The target is a Flavobacterium toxin of the RelE/ParE family, part of a type II toxin-antitoxin system. Its binding site is mostly helical, with a strand along one side, and mixes aromatic and aliphatic side chains with charged ones.

Target sequence: MNVIWAPQAKQDFWNNIDYLEAEWSEKVAQNFIDKVNATIKLLKNDNVLFIKTNYKSVYKIVITKHISLYYRIENTNLELLRFWNTFQDTEKFKL

The binder, a 123-residue nanobody, starts as: EVQLVESGGGLVQPGGSLTLSCAASGFPFSKYAMAWYRQAPGKKRELVAGIRTDGRTYYMDSVKGRFTISRDNAKNSVYLQMNSLRAEDTAVYYCATGRYFIIVLGFPQPSLWGQGTLVTVSS

In silico complex, binder last:
Amino acid sequence: MNVIWAPQAKQDFWNNIDYLEAEWSEKVAQNFIDKVNATIKLLKNDNVLFIKTNYKSVYKIVITKHISLYYRIENTNLELLRFWNTFQDTEKFKL
Amino acid sequence: EVQLVESGGGLVQPGGSLTLSCAASGFPFSKYAMAWYRQAPGKKRELVAGIRTDGRTYYMDSVKGRFTISRDNAKNSVYLQMNSLRAEDTAVYYCATGRYFIIVLGFPQPSLWGQGTLVTVSS
């Protein structure tokens, strides 16, 4: 299964790292990265139960307490769409 | 100016051993994760091993138990001990660094690369 990063997912990833580094520490930021790595490895196995969203074919999985991954599986592609921080304005959430 | 210089590559027989070295300069080495990547002819560059600032290590499955990554912050150096070498280990090996250790596929990492050192495993 191929992993594809949407441009917003790449931006979200680094914005969350910057946020965690500023508000907590480099160690907390690295822990977020470790959990992202583990989560993507898990999702590539196709046997993972996941939370459906209101958007067609888009699923959600919690990475940390405040940050969730929104993703889509299409054919053999795992598409990473957003890494959404719950402290962000929900009206700016777009897929 | 930031530099990563690899050395220690060469020709070795299957089952042999090599130690690769990477000397780093121009940045706060102890604050950065270090990694070894390799690229065989006609293939994409792949992560071989990594070491975090806290000493935690990562290895790709095909090298686990054969390769050992280590770092020496006093010498600004990272090493790759390669044992039980196989023909499929033939590649150019690159030292690489970034503020964080990231192994997520399909995302460009790391931010800085060395020039590479050739390892040829042949009988």
């Amino acid at each position: 299964m191929n992993v594809i990063w949407a441009p917003q997912a790449k931006q979200d990833f680094w914005n969350n790292i910057d946020y965690l580094e500023a508000e907590w520490s480099e160690k907390v930021a690295q822990n977020f990265i470790d959990k992202v790595n583990a989560t993507i490895k898990l999702l590539k196995n196709d046997n993972v139960l996941f939370i459906k969203t209101n958007y067609k074919s888009v699923y959600k999985i919690v990475i940390t307490k405040h940050i969730s991954l929104y993703y889509r599986i299409e054919n053999t592609n795992l598409e990473l769409l957003r890494f959404w921080n719950t402290f962000q304005d929900t009206e700016k959430f777009k897929l | 100016e930031v530099q990563l210089v690899e050395s220690g590559g060469g020709l070795v027989q299957p089952g042999g051993s090599l130690t690769l070295s990477c000397a780093a300069s121009g940045f706060p080495f102890s604050k950065y994760a270090m990694a070894w990547y390799r690229q065989a002819p006609g293939k994409k560059r792949e992560l071989v091993a990594g070491i975090r600032t806290d000493g935690r290590t990562y290895y790709m499955d095909s090298v686990k138990g054969r390769f050992t990554i280590s770092r020496d912050n006093a010498k600004n150096s990272v090493y790759l001990q390669m044992n039980s070498l196989r023909a499929e280990d033939t590649a150019v090996y690159y030292c690489a660094t970034g503020r964080y250790f990231i192994i997520v596929l399909g995302f460009p990492q790391p931010s800085l690369w060395g020039q590479g050192t050739l390892v040829t495993v042949s009988s």

Numbering runs sequentially along each chain rather than following an antibody scheme. Every structure and binding effect here is computed, not measured.

At the start, the nanobody works mainly through its CDR3 loop, which reaches from the target's acidic Glu21 and Glu26 to its aromatic Trp5, Phe13 and Trp14. Each trial mutates the current lead, the best design so far.

The first trial combines p.Leu105Asp and p.Phe107Leu in CDR3. The binder's Leu105 makes a backbone hydrogen bond to target Trp5, while its Phe107 rests against target Trp5, Lys10, Phe13 and Trp14. Relative to the starting design, the pair seems to favor complex formation in the model, and both mutations are kept.

Asp105 retains the hydrogen bond, touches target Val3 and forms a salt bridge with target Lys44, while Leu107 holds on to just Trp5 and Phe13. The new charge pair is a plausible source of the gain, though neither mutation is tested alone.

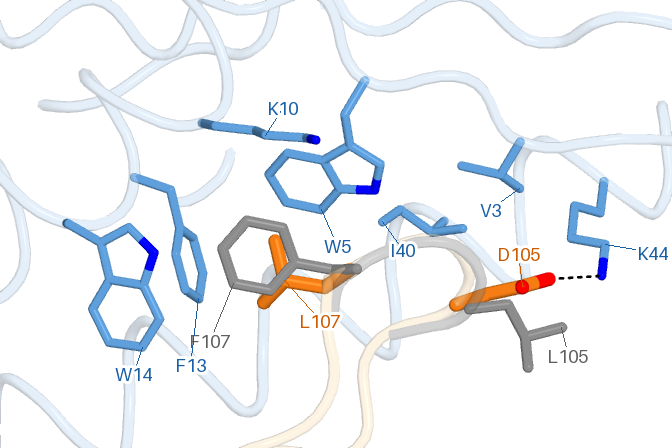
Here p.Leu105Asp and p.Phe107Leu appear with old side chains in gray, new ones in orange, and target residues including Trp5, Phe13 and Lys44 in blue. Dashes in these pictures mark polar contacts in a single prediction; the text goes by what most predictions agree on, which may be fewer bonds.

Next come p.Val104Leu and p.Gln109Tyr, also in CDR3. The valine sits against target Trp5 and Asn37, and the glutamine has no stable partner. Predicted binding improves, making this the current lead. Leu104 now also reaches target Phe13 and Val36, and Tyr109 lies against target Trp14. A longer aliphatic chain and an added ring may both help cover nonpolar surface.

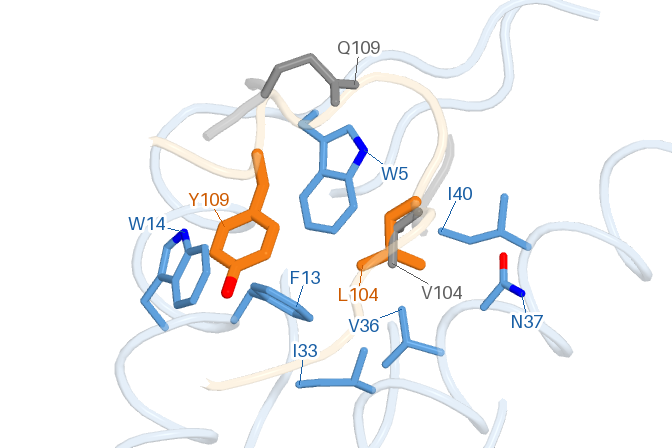
The mutations p.Val104Leu and p.Gln109Tyr, with target Trp5, Phe13, Trp14, Val36 and Asn37.

The following trial pairs p.Arg52Leu in CDR2 with p.Ile102Tyr in CDR3. The arginine forms a salt bridge with target Asp34, and the isoleucine nestles against target Phe13, Trp14 and Ile33. Here's what the pair does: it sharply lowers predicted affinity, and is dropped. The model cannot place this variant reliably, so a lost charge pair and crowding by tyrosine are only possible explanations.

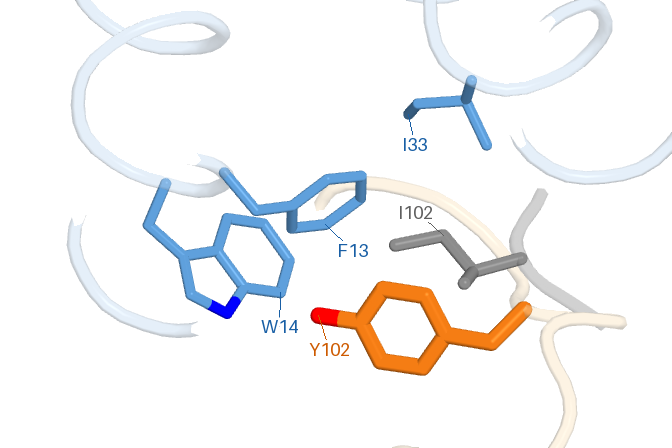
A view of p.Ile102Tyr with target Phe13, Trp14 and Ile33.

In CDR3, p.Arg99Gly and p.Gly106Ile replace an arginine that bridges to target Glu21 and Glu26 and a glycine that grazes target Val3 and Trp5. Swapped into the current lead, they severely impair modelled binding and are discarded. No dependable bound structure emerges. Glycine cannot supply the salt bridges, and isoleucine may restrict how the loop bends.

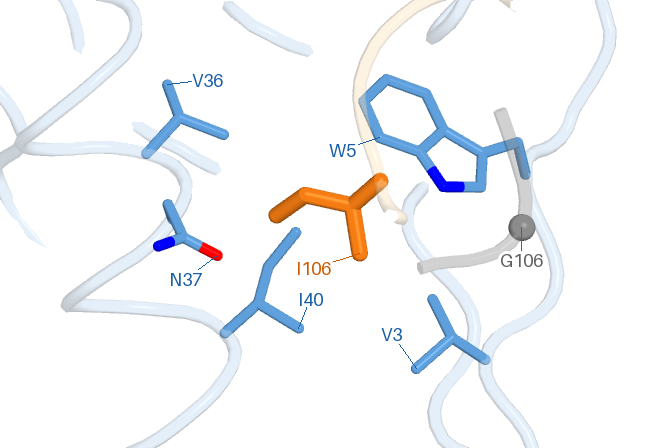
The p.Gly106Ile mutation, overlaid on the current lead's pose, near target Val3, Trp5 and Ile40.

Another trial makes p.Tyr100Thr and p.Asp105Tyr. The binder's Tyr100 contacts target Ile17, Glu26, Ala29, Gln30 and Ile33 and hydrogen-bonds to Glu21, while its Asp105 engages target Val3, Trp5 and Lys44. If both are introduced, binding is expected to weaken greatly, so the current lead stands. The variant's placement is uncertain, but losing a broad ring and a paired charge could each be costly.

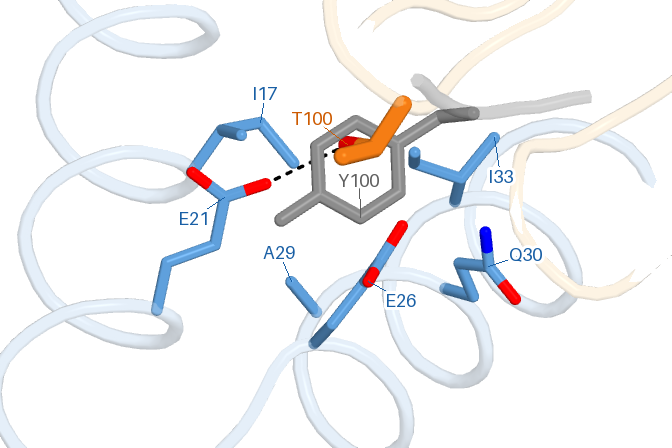
A close-up of p.Tyr100Thr among target Ile17, Glu21, Glu26, Ala29, Gln30 and Ile33.

On its own, p.Arg52Trp replaces the CDR2 partner of target Asp34. Relative to the current lead, it seems to strongly disfavor complex formation, with no convincing predicted arrangement, and is set aside. This time position 52 is isolated. Like leucine earlier, tryptophan has no positive charge, suggesting that the salt bridge matters.

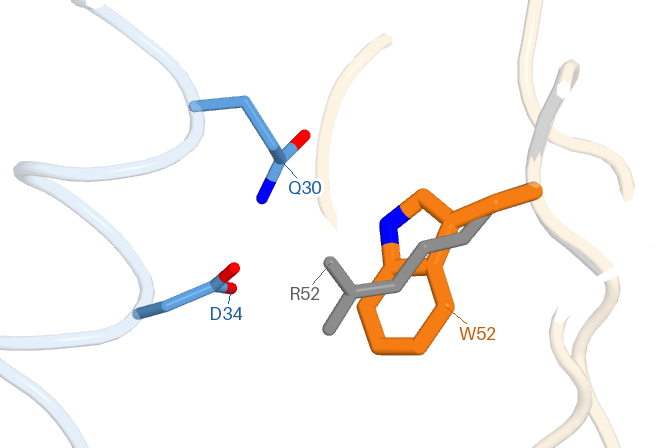
The p.Arg52Trp mutation, overlaid on the current lead's pose, beside target Gln30 and Asp34.

The neighboring mutations p.Ile103Asn and p.Leu104Arg go in together. Both original residues touch target Asn37, and the leucine also meets Trp5, Phe13 and Val36. Computed binding deteriorates steeply, and neither is kept. There is no trustworthy structure to inspect, but arginine's charge would probably be unwelcome in this largely nonpolar patch.

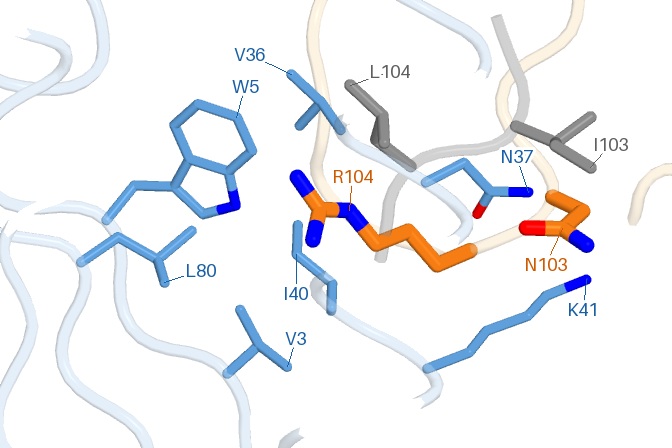
Both p.Ile103Asn and p.Leu104Arg, overlaid on the current lead's pose, with target Trp5, Val36, Asn37 and Ile40.

Now consider p.Arg99Lys with p.Phe101Leu. The arginine pairs with target Glu21 and Glu26, and the phenylalanine makes a backbone hydrogen bond to target Gln30. Here's what they do: they lower predicted affinity a great deal, leaving the current lead in place.

Yet Lys99 keeps both salt bridges and Leu101 keeps the hydrogen bond, so the contacts do not explain the drop. Arginine's flat charged group or phenylalanine's support for the loop might matter.

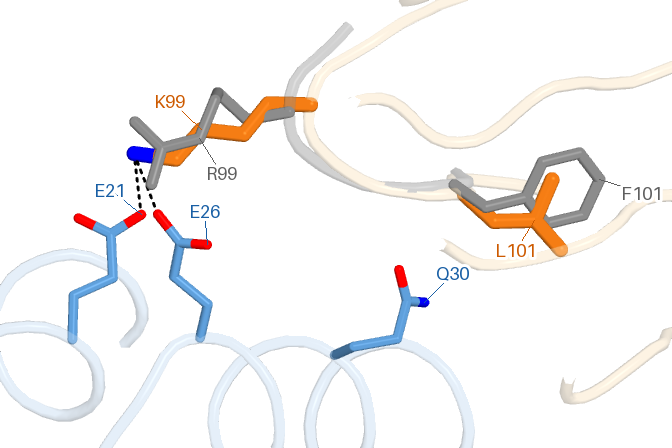
The mutations p.Arg99Lys and p.Phe101Leu, with target Glu21, Glu26 and Gln30.

Farther along CDR3, p.Gly106Asp and p.Tyr109His replace the glycine skimming target Val3 and Trp5 and the tyrosine lying on target Trp14. Swapped in, they badly impair predicted binding and are dropped. Asp106 only brushes the target, and His109 has no lasting contact. The binder also loses Leu104's contact with target Val36 and Asp105's hydrogen bond to target Trp5, which suggests the loop has shifted.

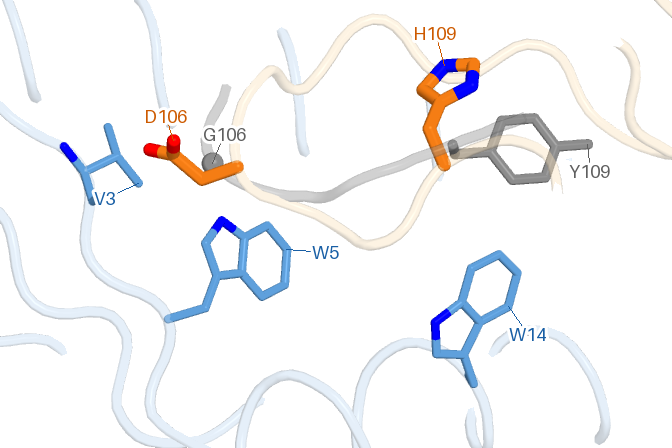
A view of p.Gly106Asp and p.Tyr109His with target Val3, Trp5 and Trp14.

The next pair is p.Phe101Glu and p.Leu107Tyr. The phenylalanine has its backbone bond to target Gln30, and the leucine touches target Trp5 and Phe13. With both introduced, binding is predicted to become much weaker, so neither stays. The model settles on no clear complex. Glutamate may be repelled by the target's acidic residues, or tyrosine may fit poorly among its rings.

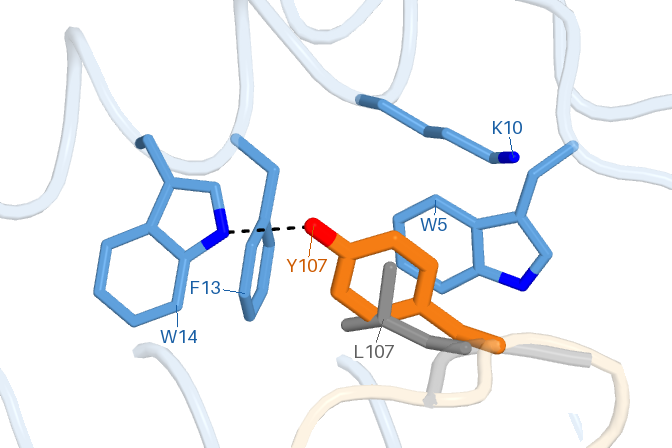
The p.Leu107Tyr mutation beside target Trp5, Lys10, Phe13 and Trp14.

In CDR2, p.Thr53Ser trims a methyl group from a residue with no consistent target contact. It seems to leave modelled complex formation essentially unaffected, and the current lead keeps threonine. Serine finds no partner either, as suits a position outside the interface.

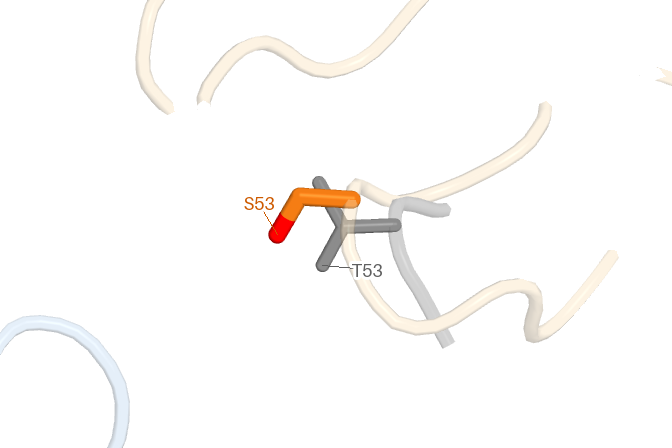
A close-up of p.Thr53Ser, with no target residue near enough to draw.

In CDR1, p.Pro28Thr changes another residue that does not steadily touch the target. Relative to the current lead, predicted binding deteriorates, so proline stays. Thr28 gains no contact, while the binder's Ile103 loses touch with target Asn37. Any effect is presumably indirect, perhaps through the loss of proline's rigidity.

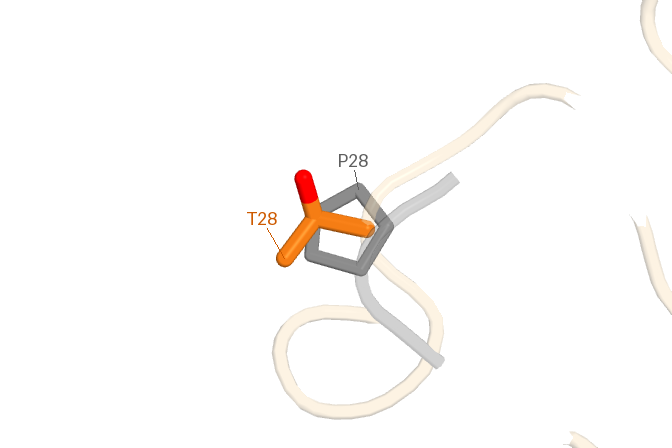
The p.Pro28Thr mutation, with no target residue in drawing range.

Back in CDR3, p.Arg99Leu and p.Leu104Ser replace the partner of target Glu21 and Glu26 and the leucine against target Trp5, Phe13, Val36 and Asn37. Their effect is to lower computed affinity drastically, and both are discarded. No reliable binding geometry results. Both plausibly mismatch their surroundings, offering hydrocarbon to acids and a small polar group to a greasy patch.

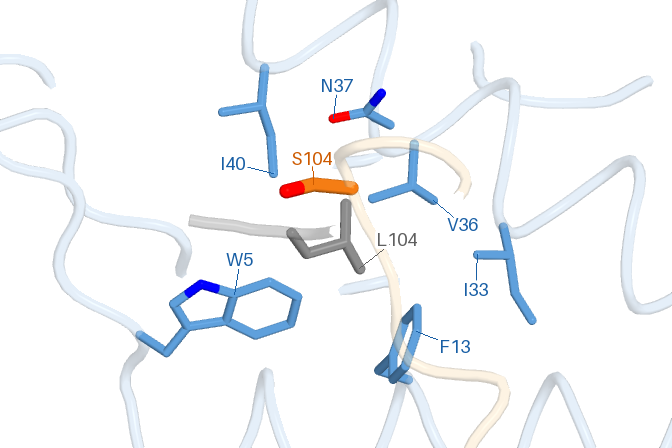
The p.Leu104Ser mutation, overlaid on the current lead's pose, with target Trp5, Phe13, Val36 and Asn37.

A single mutation, p.Pro108Glu, changes a CDR3 proline with no regular target partner. Swapped into the current lead, it boosts predicted binding and is carried forward. Glu108 forms a salt bridge with target Lys10. That added attraction is the likely reason, although removing proline may also let the backbone adjust.

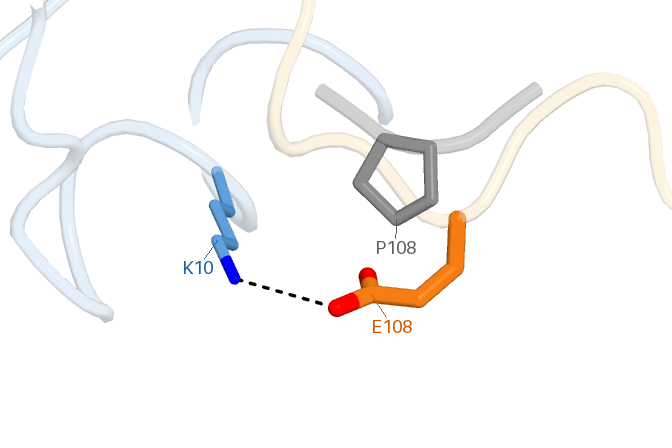
A view of p.Pro108Glu with target Lys10.

Then come p.Arg99His and p.Gly106Phe. The arginine bridges to target Glu21 and Glu26, and the glycine now makes a backbone hydrogen bond to target Lys10. If these are introduced, binding is expected to weaken sharply, so the current lead is unchanged.

His99 touches and hydrogen-bonds to target Glu26 but forms neither salt bridge, consistent with a mostly neutral side chain. Phe106 leans on target Trp5, but the backbone bonds from binder positions 105 and 106 disappear. Either set of losses could be responsible.

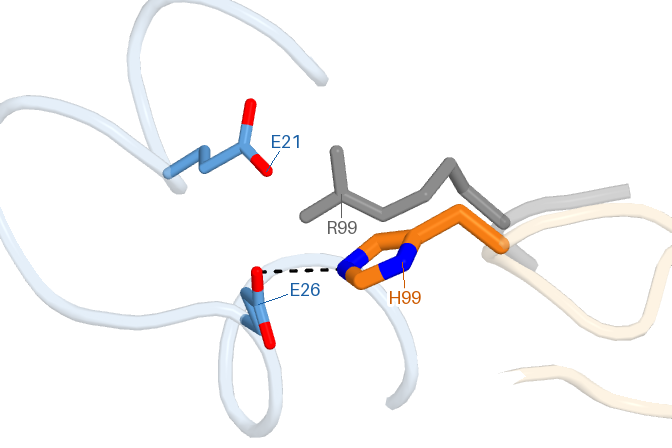
The p.Arg99His mutation beside target Glu21 and Glu26.

With p.Tyr100Trp and p.Ile102Val, one side chain grows and another shrinks. The tyrosine spreads across the target's helices and hydrogen-bonds to Glu21, while the isoleucine meets target Phe13, Trp14 and Ile33. The pair seems to heavily disfavor predicted complex formation and is dropped. Trp100 packs broadly but lacks the hydrogen bond, and Val102 reaches only target Ile33. Even conservative swaps may sacrifice a useful hydroxyl or methyl group.

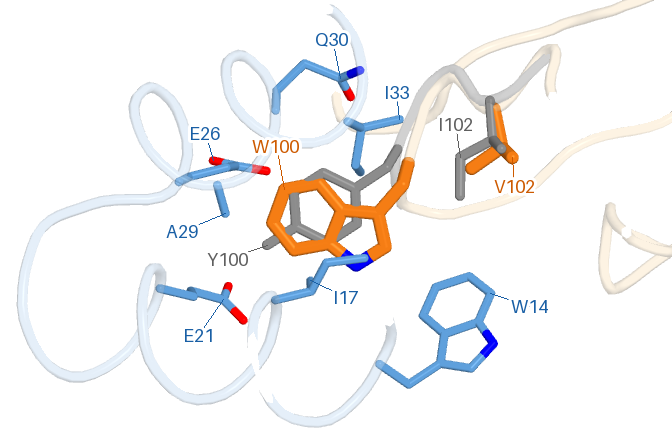
The mutations p.Tyr100Trp and p.Ile102Val, with target Trp14, Ile17, Glu21 and Ile33.

Toward the base of CDR3, p.Pro110Phe and p.Ser111Asp replace two residues without stable target contacts. Modelled binding improves, and both join the current lead. Neither new residue steadily engages the target, and the binder's Leu104 loses touch with target Val36, so the contacts do not explain the gain. A change in loop shape is one possibility.

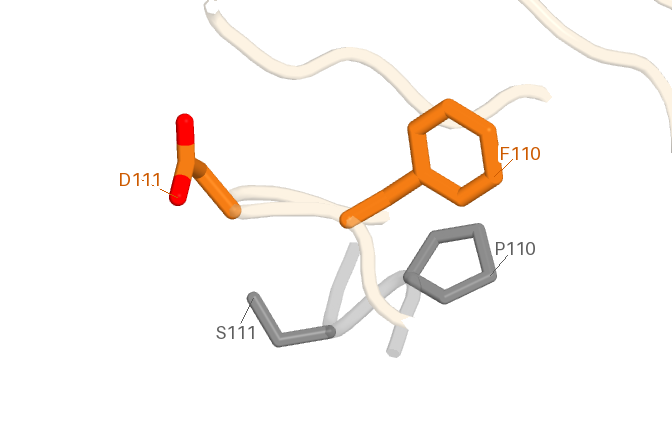
A close-up of p.Pro110Phe and p.Ser111Asp, with no target residue close enough to show.

That design is the best overall, with a confidently modelled interface and far better predicted binding than the start. It carries p.Val104Leu, p.Leu105Asp, p.Phe107Leu, p.Pro108Glu, p.Gln109Tyr, p.Pro110Phe and p.Ser111Asp.

Final sequence: EVQLVESGGGLVQPGGSLTLSCAASGFPFSKYAMAWYRQAPGKKRELVAGIRTDGRTYYMDSVKGRFTISRDNAKNSVYLQMNSLRAEDTAVYYCATGRYFIILDGLEYFDLWGQGTLVTVSS

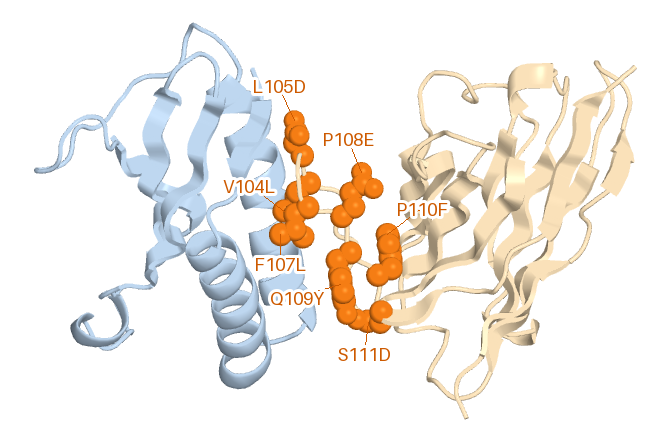
The whole final complex, with the target in pale blue, the binder in pale orange and side chains that differ from the start as orange spheres.

The predictions favor a binder that covers this target's nonpolar surface with well-sized side chains. That means Tyr100 across the helices and hydrogen-bonded to target Glu21, Ile102 against target Phe13, Trp14 and Ile33, leucines at 104 and 107 against target Trp5 and Phe13, and Tyr109 on target Trp14. Backbone hydrogen bonds tie binder positions 101 and 105 to target Gln30 and Trp5.

Around that core, they favor complementary charges: Arg52 for target Asp34, Arg99 for target Glu21, and Asp105 for target Lys44. The binder's Glu108 also helps when introduced, although its bridge to target Lys10, like that from Arg99 to target Glu26, is not evident in the final model.

The predictions argue against replacing the binder's Arg52 or Pro28, each tested alone. Less certainly, because the evidence comes from paired mutations, they also favor keeping its Arg99, Tyr100, Phe101 and Ile102, and avoiding polar side chains at 104 or anything larger than glycine at 106.